Biochemist: Our target is a DUF2218 domain-containing protein from Rothia: MTETPQENTAVPAENQPAENYPAAESLPVRQRAVVATDRPARYIKQLGSHMGRKLGTAELPDGIRLTFNRDGIFRGYGDLRETDGALVMEVRAESDEQAAHLADVLDRHLVRFGERDELTVNFEAVPAS

The starting binder is this antibody Fv: VH: QVQLVQSGAEVKKPGASVKVSCKAFGYTFTDYYIHWVRQAPGQGLEWVGWIDADDGDTNYAQKFQGRVTMTRDTSISTAYMELSRLRSDDTAVYYCARAPIDGDAFDIWGQGTMVTVSS VL: DIQMTQSPSSVSASVGDRVTIACRASESRVKSVNWYQQRPGKAPQLLIYATVFLQSGVPSRFSGSGSGTDFTLTINSLQPEDFATYYCQQYYSLPLTFGGGTKLEIK

The two are predicted to dock like this:
């Protein structure tokens, strides 16, 4: 049913206007965090519901894509996926500074929701390939 | 014009409570967090807590937990901070400031409300 | 709580000088900071967000940078209106915390 997953392509949520954004694969900077939790799907839903009130969202095969587009200024993507029983968060942006900013946004929102789970988040650069 | 306008100065005795208001103009109130930050005379900035103007969710600095309550009324685009059991070291200017969801930068601040606690 | 250590606590400089203000985080989890300017008797105003991004309307003589847990605010070609106290702020962990401030005095 779902076509071949493309980590750098997402379908906008039905209740969000379509916008012209750079393709995710065209963004040169990637950072990724793998978060150990026994509730990855719940956190994906919580973050998506909370942040999607203010940001663009789109479904991915195993999660969601957040589009950081406040005030009509595109800043990058944040992908939240369930992979092998873990929550995987990945940011993509034009610069190291912007990627670090988006990573910090995801990190602190997740930690806030998972306060009682004492989650550990460590974003690392993903080498270009 | 985007702005936050706060209620006027307050003079209180120890043990009383104070409720400061922060009214938003010129933007969609529910799209932002409202933070409260205080500054004692001649001192630096101290974070008190935040409220999500959309769903009313709050988070308070531990030193204020149990004494502070943050609320909002979306029908009049207004946030409130109530601090109870006041003591002299609560004397400060109390600011509200907004922050977007994709950062905690306080890009718009209220003018501040002086709260003086003295016997 | 994350401590933000600012230095110097005050600095006196002349118009046209280059001034650098330092801010150090107590924990490496702090990847970014905001910078605020507070003129006497006024509310703080945002200068720089996310370490490097200049807030709209802020003169280009202001800039920010960071390396590890060390962050800096730089003012190139200091102007008389830059007399103020400057604060850095971490926003990784609650409670949000500010540096102790750096008072800039213009001679």

How does it sit on the target?

Structural biologist: The structures and binding effects are all computed estimates that experiments would have to confirm. Binder residues carry HC or LC for heavy or light chain, numbered sequentially along each; unprefixed residues are the target's.

In CDR-H3, HC Asp102 and HC Asp104 pair with target arginines, while HC Ile101 lies against His50, Met51, Lys54 and Leu55. Aspartates in CDR-H2 meet Arg53 and Lys54, and the light chain rests along the helical stretch from Glu97 to Arg108.

Biochemist: What does HC p.Asp102Gly do?

Structural biologist: It is predicted to impair binding. The aspartate forms salt bridges with Arg70 and Arg75 and touches Phe68. Glycine cannot be placed reliably, but losing an acid beside two arginines is a plausible cost.

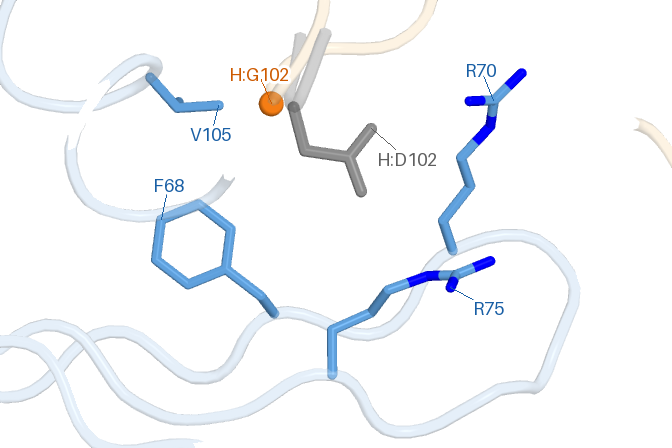
HC p.Asp102Gly is shown with the old side chain gray, the new residue orange, and target Phe68, Arg70, Arg75 and Val105 blue. In every panel, a dashed line is a polar contact in that particular model; the discussion ignores those that don't recur across predictions.

Biochemist: And HC p.Asp104Tyr?

Structural biologist: That variant ranks worse. The aspartate pairs with Arg108. Tyrosine's placement is uncertain, though a neutral ring presumably cannot replace that charge attraction.

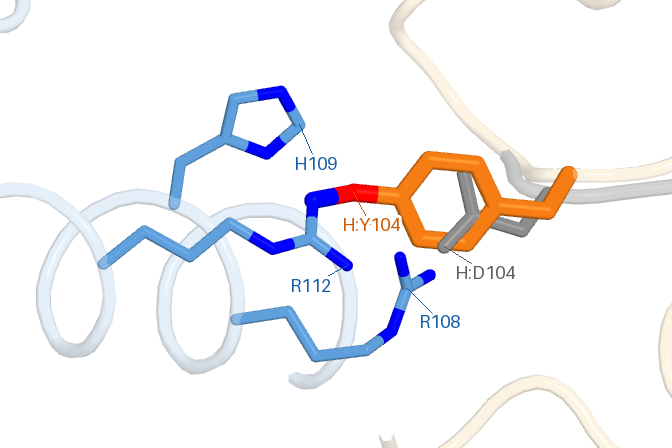
HC p.Asp104Tyr appears with target Arg108, His109 and Arg112.

Biochemist: What about HC p.Asp102Glu/HC p.Asp104Glu?

Structural biologist: The modelled interaction gets stronger, and both swaps enter the parent sequence, our running best. HC Glu102 keeps both salt bridges, adds contact with Val105 and moves its backbone hydrogen bond from His101 to Arg108. HC Glu104 pairs with Arg112 as well as Arg108. Longer reach with the same charge probably helps, but neither swap can be credited alone.

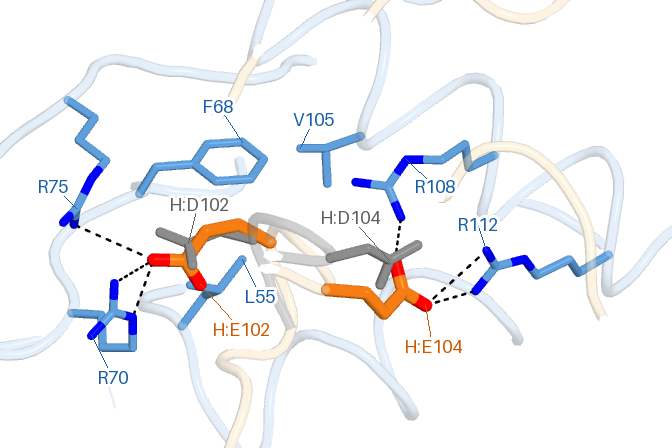
HC p.Asp102Glu/HC p.Asp104Glu appears with target Arg70, Arg75, Val105, Arg108 and Arg112.

Biochemist: How does HC p.Tyr33Trp fare in CDR-H1?

Structural biologist: It ranks worse than the new parent sequence. Tyrosine hydrogen-bonds to His50, whereas tryptophan only leans against it, and HC Glu102 loses its Arg70 salt bridge. The larger ring apparently fails to repay those polar contacts.

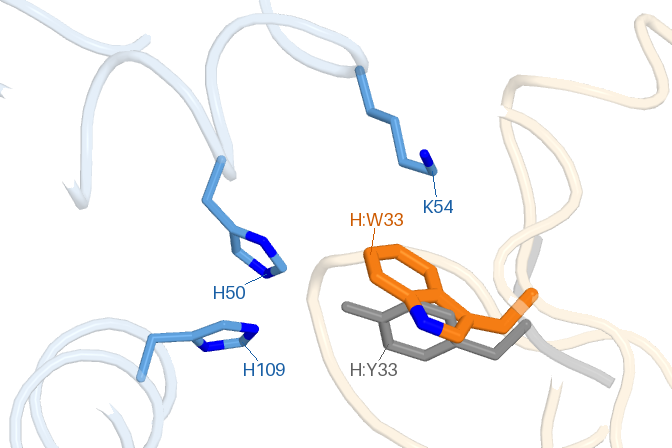
HC p.Tyr33Trp appears with target His50, Lys54 and His109.

Biochemist: And HC p.Gly103Trp, in CDR-H3?

Structural biologist: This is predicted to improve binding greatly, and it is carried forward. Glycine only grazes Arg108, while tryptophan spreads across Arg75, His101 and Val105, probably filling unused space. Elsewhere, HC Asp31 gains a salt bridge with Lys54, although HC Tyr33 loses its bond to His50.

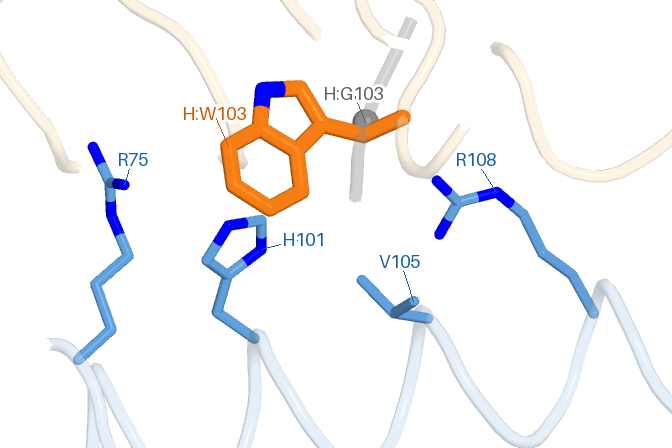
HC p.Gly103Trp appears with target Arg75, His101, Val105 and Arg108.

Biochemist: What happens with LC p.Leu94Thr in CDR-L3?

Structural biologist: The ranking hardly changes, so leucine stays. It touches Arg112, while threonine finds no lasting partner, suggesting that this contact contributes little.

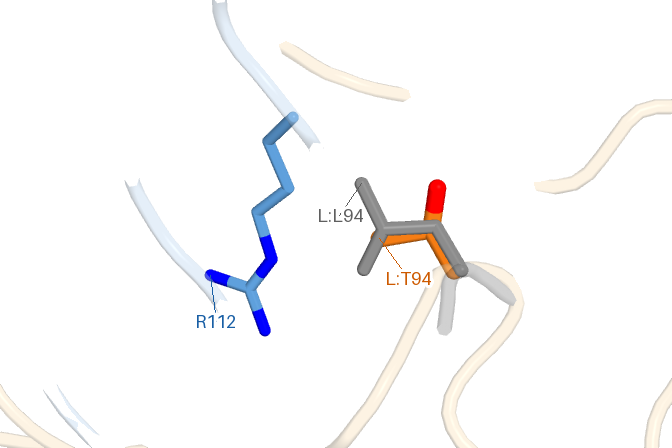
LC p.Leu94Thr appears with target Arg112.

Biochemist: And LC p.Val52Asn in CDR-L2?

Structural biologist: The modelled interaction gets weaker. Valine rests against Glu97, and asparagine hydrogen-bonds to it instead. That bond may not repay stripping water from the amide, and HC Asp31 also loses its Lys54 salt bridge as heavy-chain contacts rearrange.

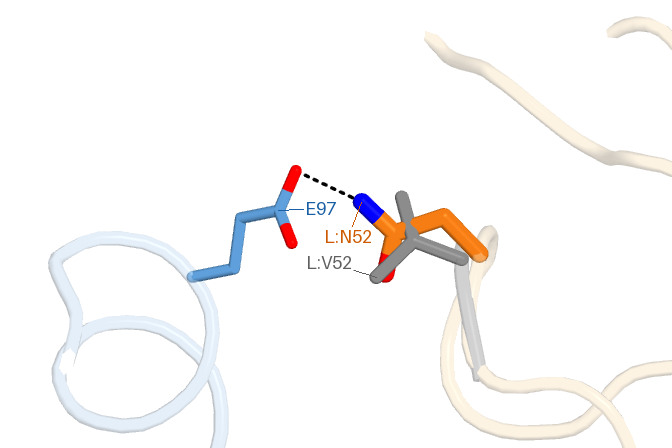
LC p.Val52Asn appears with target Glu97.

Biochemist: What about LC p.Leu96Met?

Structural biologist: It ranks better and joins the parent sequence. Neither side chain at this CDR-L3 position touches the target consistently, and HC Tyr32 loses a hydrogen bond to Asp71, so the contacts leave the gain unexplained.

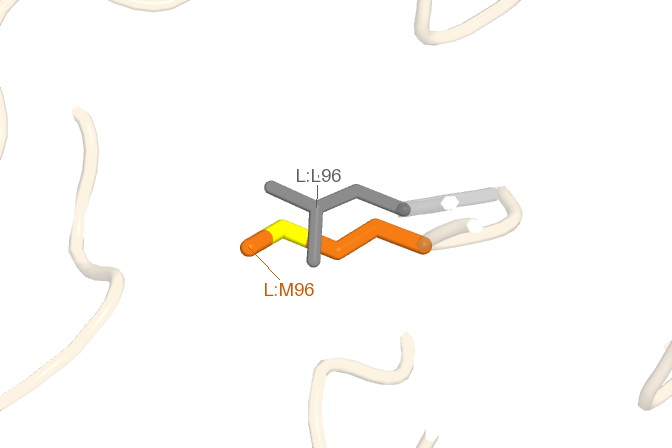
LC p.Leu96Met appears with no target residue near enough to draw.

Biochemist: What comes of HC p.Pro100Tyr/HC p.Glu102Arg?

Structural biologist: The pair is predicted to impair binding severely. Proline touches Arg70; tyrosine also reaches Lys54 and Leu55, and the binder shifts. Arginine gives up the glutamate's Arg70 salt bridge and meets His50 instead. Reversing the charge beside a basic patch is a likely cost, though the two effects cannot be separated.

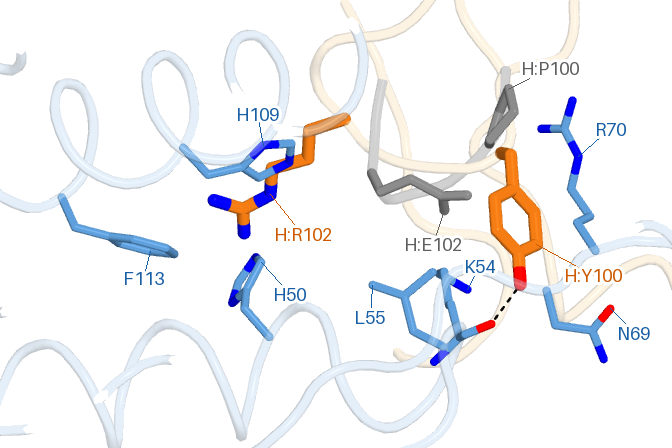
HC p.Pro100Tyr/HC p.Glu102Arg appears with target His50, Lys54, Leu55 and Arg70, the old binder overlaid on the new pose.

Biochemist: And LC p.Phe53Gly?

Structural biologist: That variant ranks far worse. The CDR-L2 phenylalanine covers Glu97, Gln98 and His101, whereas glycine scarcely reaches Glu97. Uncovering this helical surface probably explains the drop.

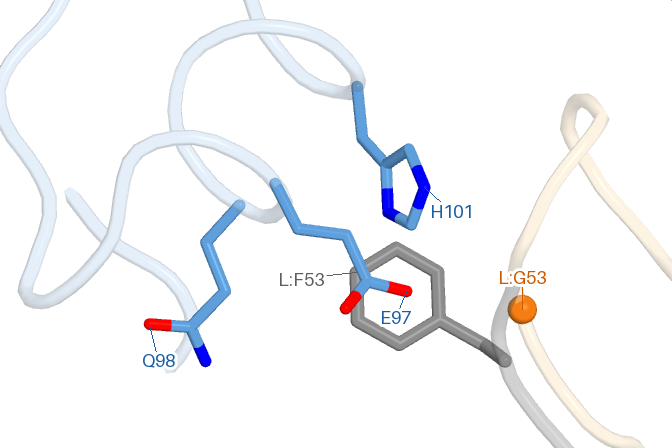
LC p.Phe53Gly appears with target Glu97, Gln98 and His101.

Biochemist: How about HC p.Ile101Gln?

Structural biologist: The modelled interaction gets much weaker. Isoleucine fits against His50 and Arg53, with backbone hydrogen bonds to His50 and His109. Glutamine retains only the His109 bond, suggesting that a branched, nonpolar side chain seats the loop better.

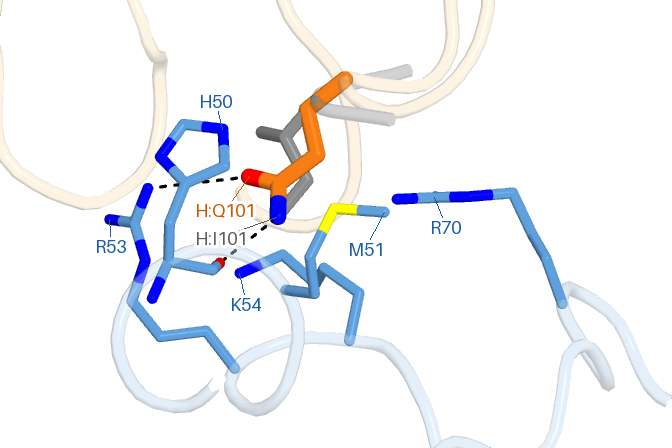
HC p.Ile101Gln appears with target His50, Met51, Arg53 and Lys54.

Biochemist: What does HC p.Tyr32His do?

Structural biologist: Predicted binding stays about level, and tyrosine remains. It lies against Arg70 and hydrogen-bonds to it, while histidine merely brushes it, so this CDR-H1 contact seems dispensable.

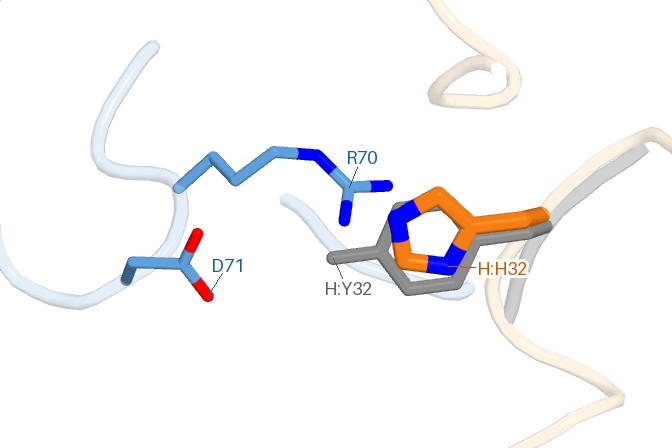
HC p.Tyr32His appears with target Arg70 and Asp71.

Biochemist: And HC p.Ile101Val/LC p.Tyr92Asp?

Structural biologist: Together they rank worse. Valine still touches His50 but loses the backbone bond to it, and trades Arg53 for Lys54. The CDR-L3 tyrosine engages Asp107, Arg108 and Arg112; aspartate loses those contacts and sits near the target's Asp104. Repulsion may contribute, but neither swap is examined alone.

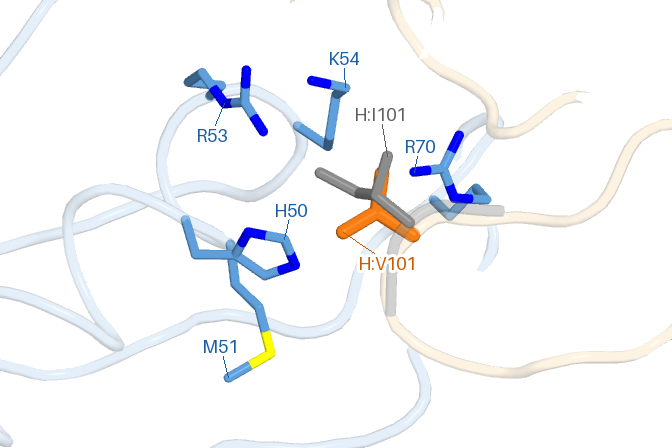
HC p.Ile101Val appears with target His50, Arg53 and Lys54.

Biochemist: What about LC p.Phe53His?

Structural biologist: It is predicted to impair binding. Histidine touches and hydrogen-bonds to Glu97 but lacks phenylalanine's contacts with Gln98 and His101. As with glycine here, reduced coverage of the helix seems responsible.

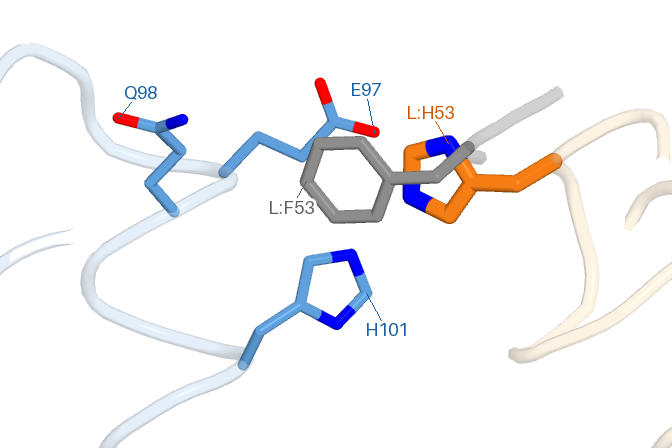
LC p.Phe53His appears with target Glu97, Gln98 and His101.

Biochemist: How does HC p.Pro100Ser/LC p.Tyr91Thr fare?

Structural biologist: The modelled interaction becomes far weaker. Serine keeps little of proline's contact with Arg70, and threonine preserves the backbone bond to Arg112 but loses tyrosine's packing against Arg108. The binder also moves. A looser loop, the missing ring or both could be the cause.

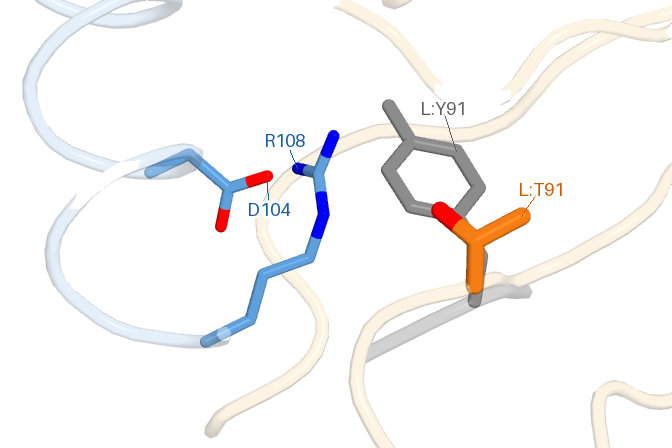
LC p.Tyr91Thr appears with target Asp104 and Arg108.

Biochemist: And HC p.Glu102Trp/HC p.Trp103Glu?

Structural biologist: It ranks about the same, so the parent sequence stands. HC Trp102 keeps the glutamate's contacts with Met51 and Leu55 and adds Lys54, Phe68 and Val105. HC Glu103 gives up Arg75 and Val105, but takes over the Arg70 salt bridge and hydrogen-bonds to His101. The neighbours appear to exchange jobs.

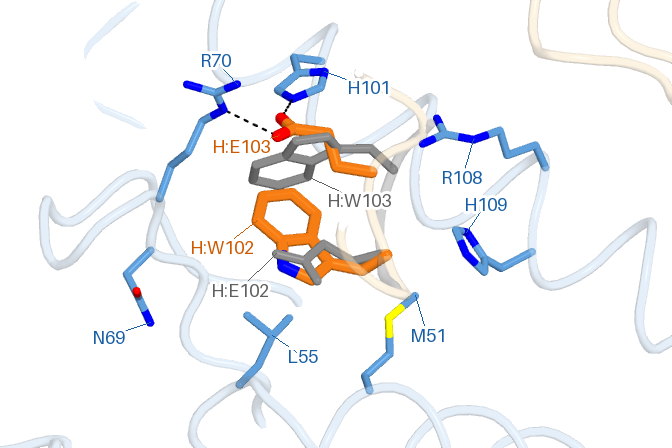
HC p.Glu102Trp/HC p.Trp103Glu appears with target Met51, Leu55, Arg70 and His101.

Biochemist: Which design comes out best overall?

Structural biologist: The one carrying HC p.Asp102Glu/HC p.Gly103Trp/HC p.Asp104Glu/LC p.Leu96Met. It ranks far better than the start, with a confidently predicted interface. Its sequence is: VH: QVQLVQSGAEVKKPGASVKVSCKAFGYTFTDYYIHWVRQAPGQGLEWVGWIDADDGDTNYAQKFQGRVTMTRDTSISTAYMELSRLRSDDTAVYYCARAPIEWEAFDIWGQGTMVTVSS VL: DIQMTQSPSSVSASVGDRVTIACRASESRVKSVNWYQQRPGKAPQLLIYATVFLQSGVPSRFSGSGSGTDFTLTINSLQPEDFATYYCQQYYSLPMTFGGGTKLEIK

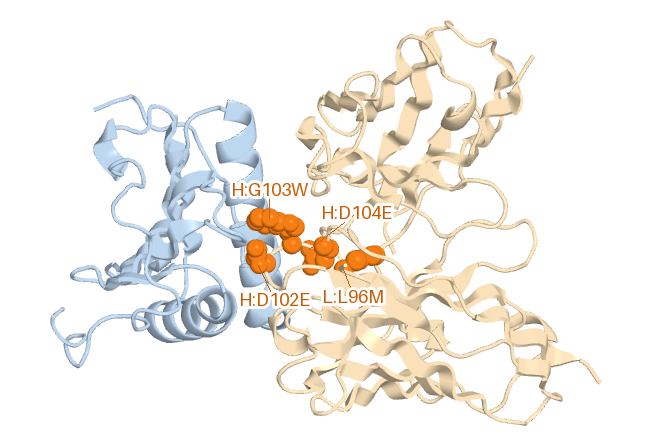
The whole final complex shows the target in pale blue and the binder in pale orange, with side chains that differ from the start as orange spheres.

Biochemist: So what does this target want from a binder?

Structural biologist: The predictions favor a CDR-H3 that combines acids with a large aromatic ring: HC Glu102 facing Arg70, HC Glu104 facing Arg108 and Arg112, and HC Trp103 covering Arg75, His101 and Val105. The acid and ring at HC positions 102 and 103 can trade places.

They also favor nonpolar packing from HC Ile101, LC Val52 and LC Phe53, along with HC Tyr33 and, for unclear reasons, LC Met96. HC Pro100, LC Tyr91 and LC Tyr92 look worth keeping, though that evidence comes from paired swaps. The predictions argue against stripping or reversing the loop's negative charges, placing an acid near the target's Asp104, or giving up broad packing for a single hydrogen bond.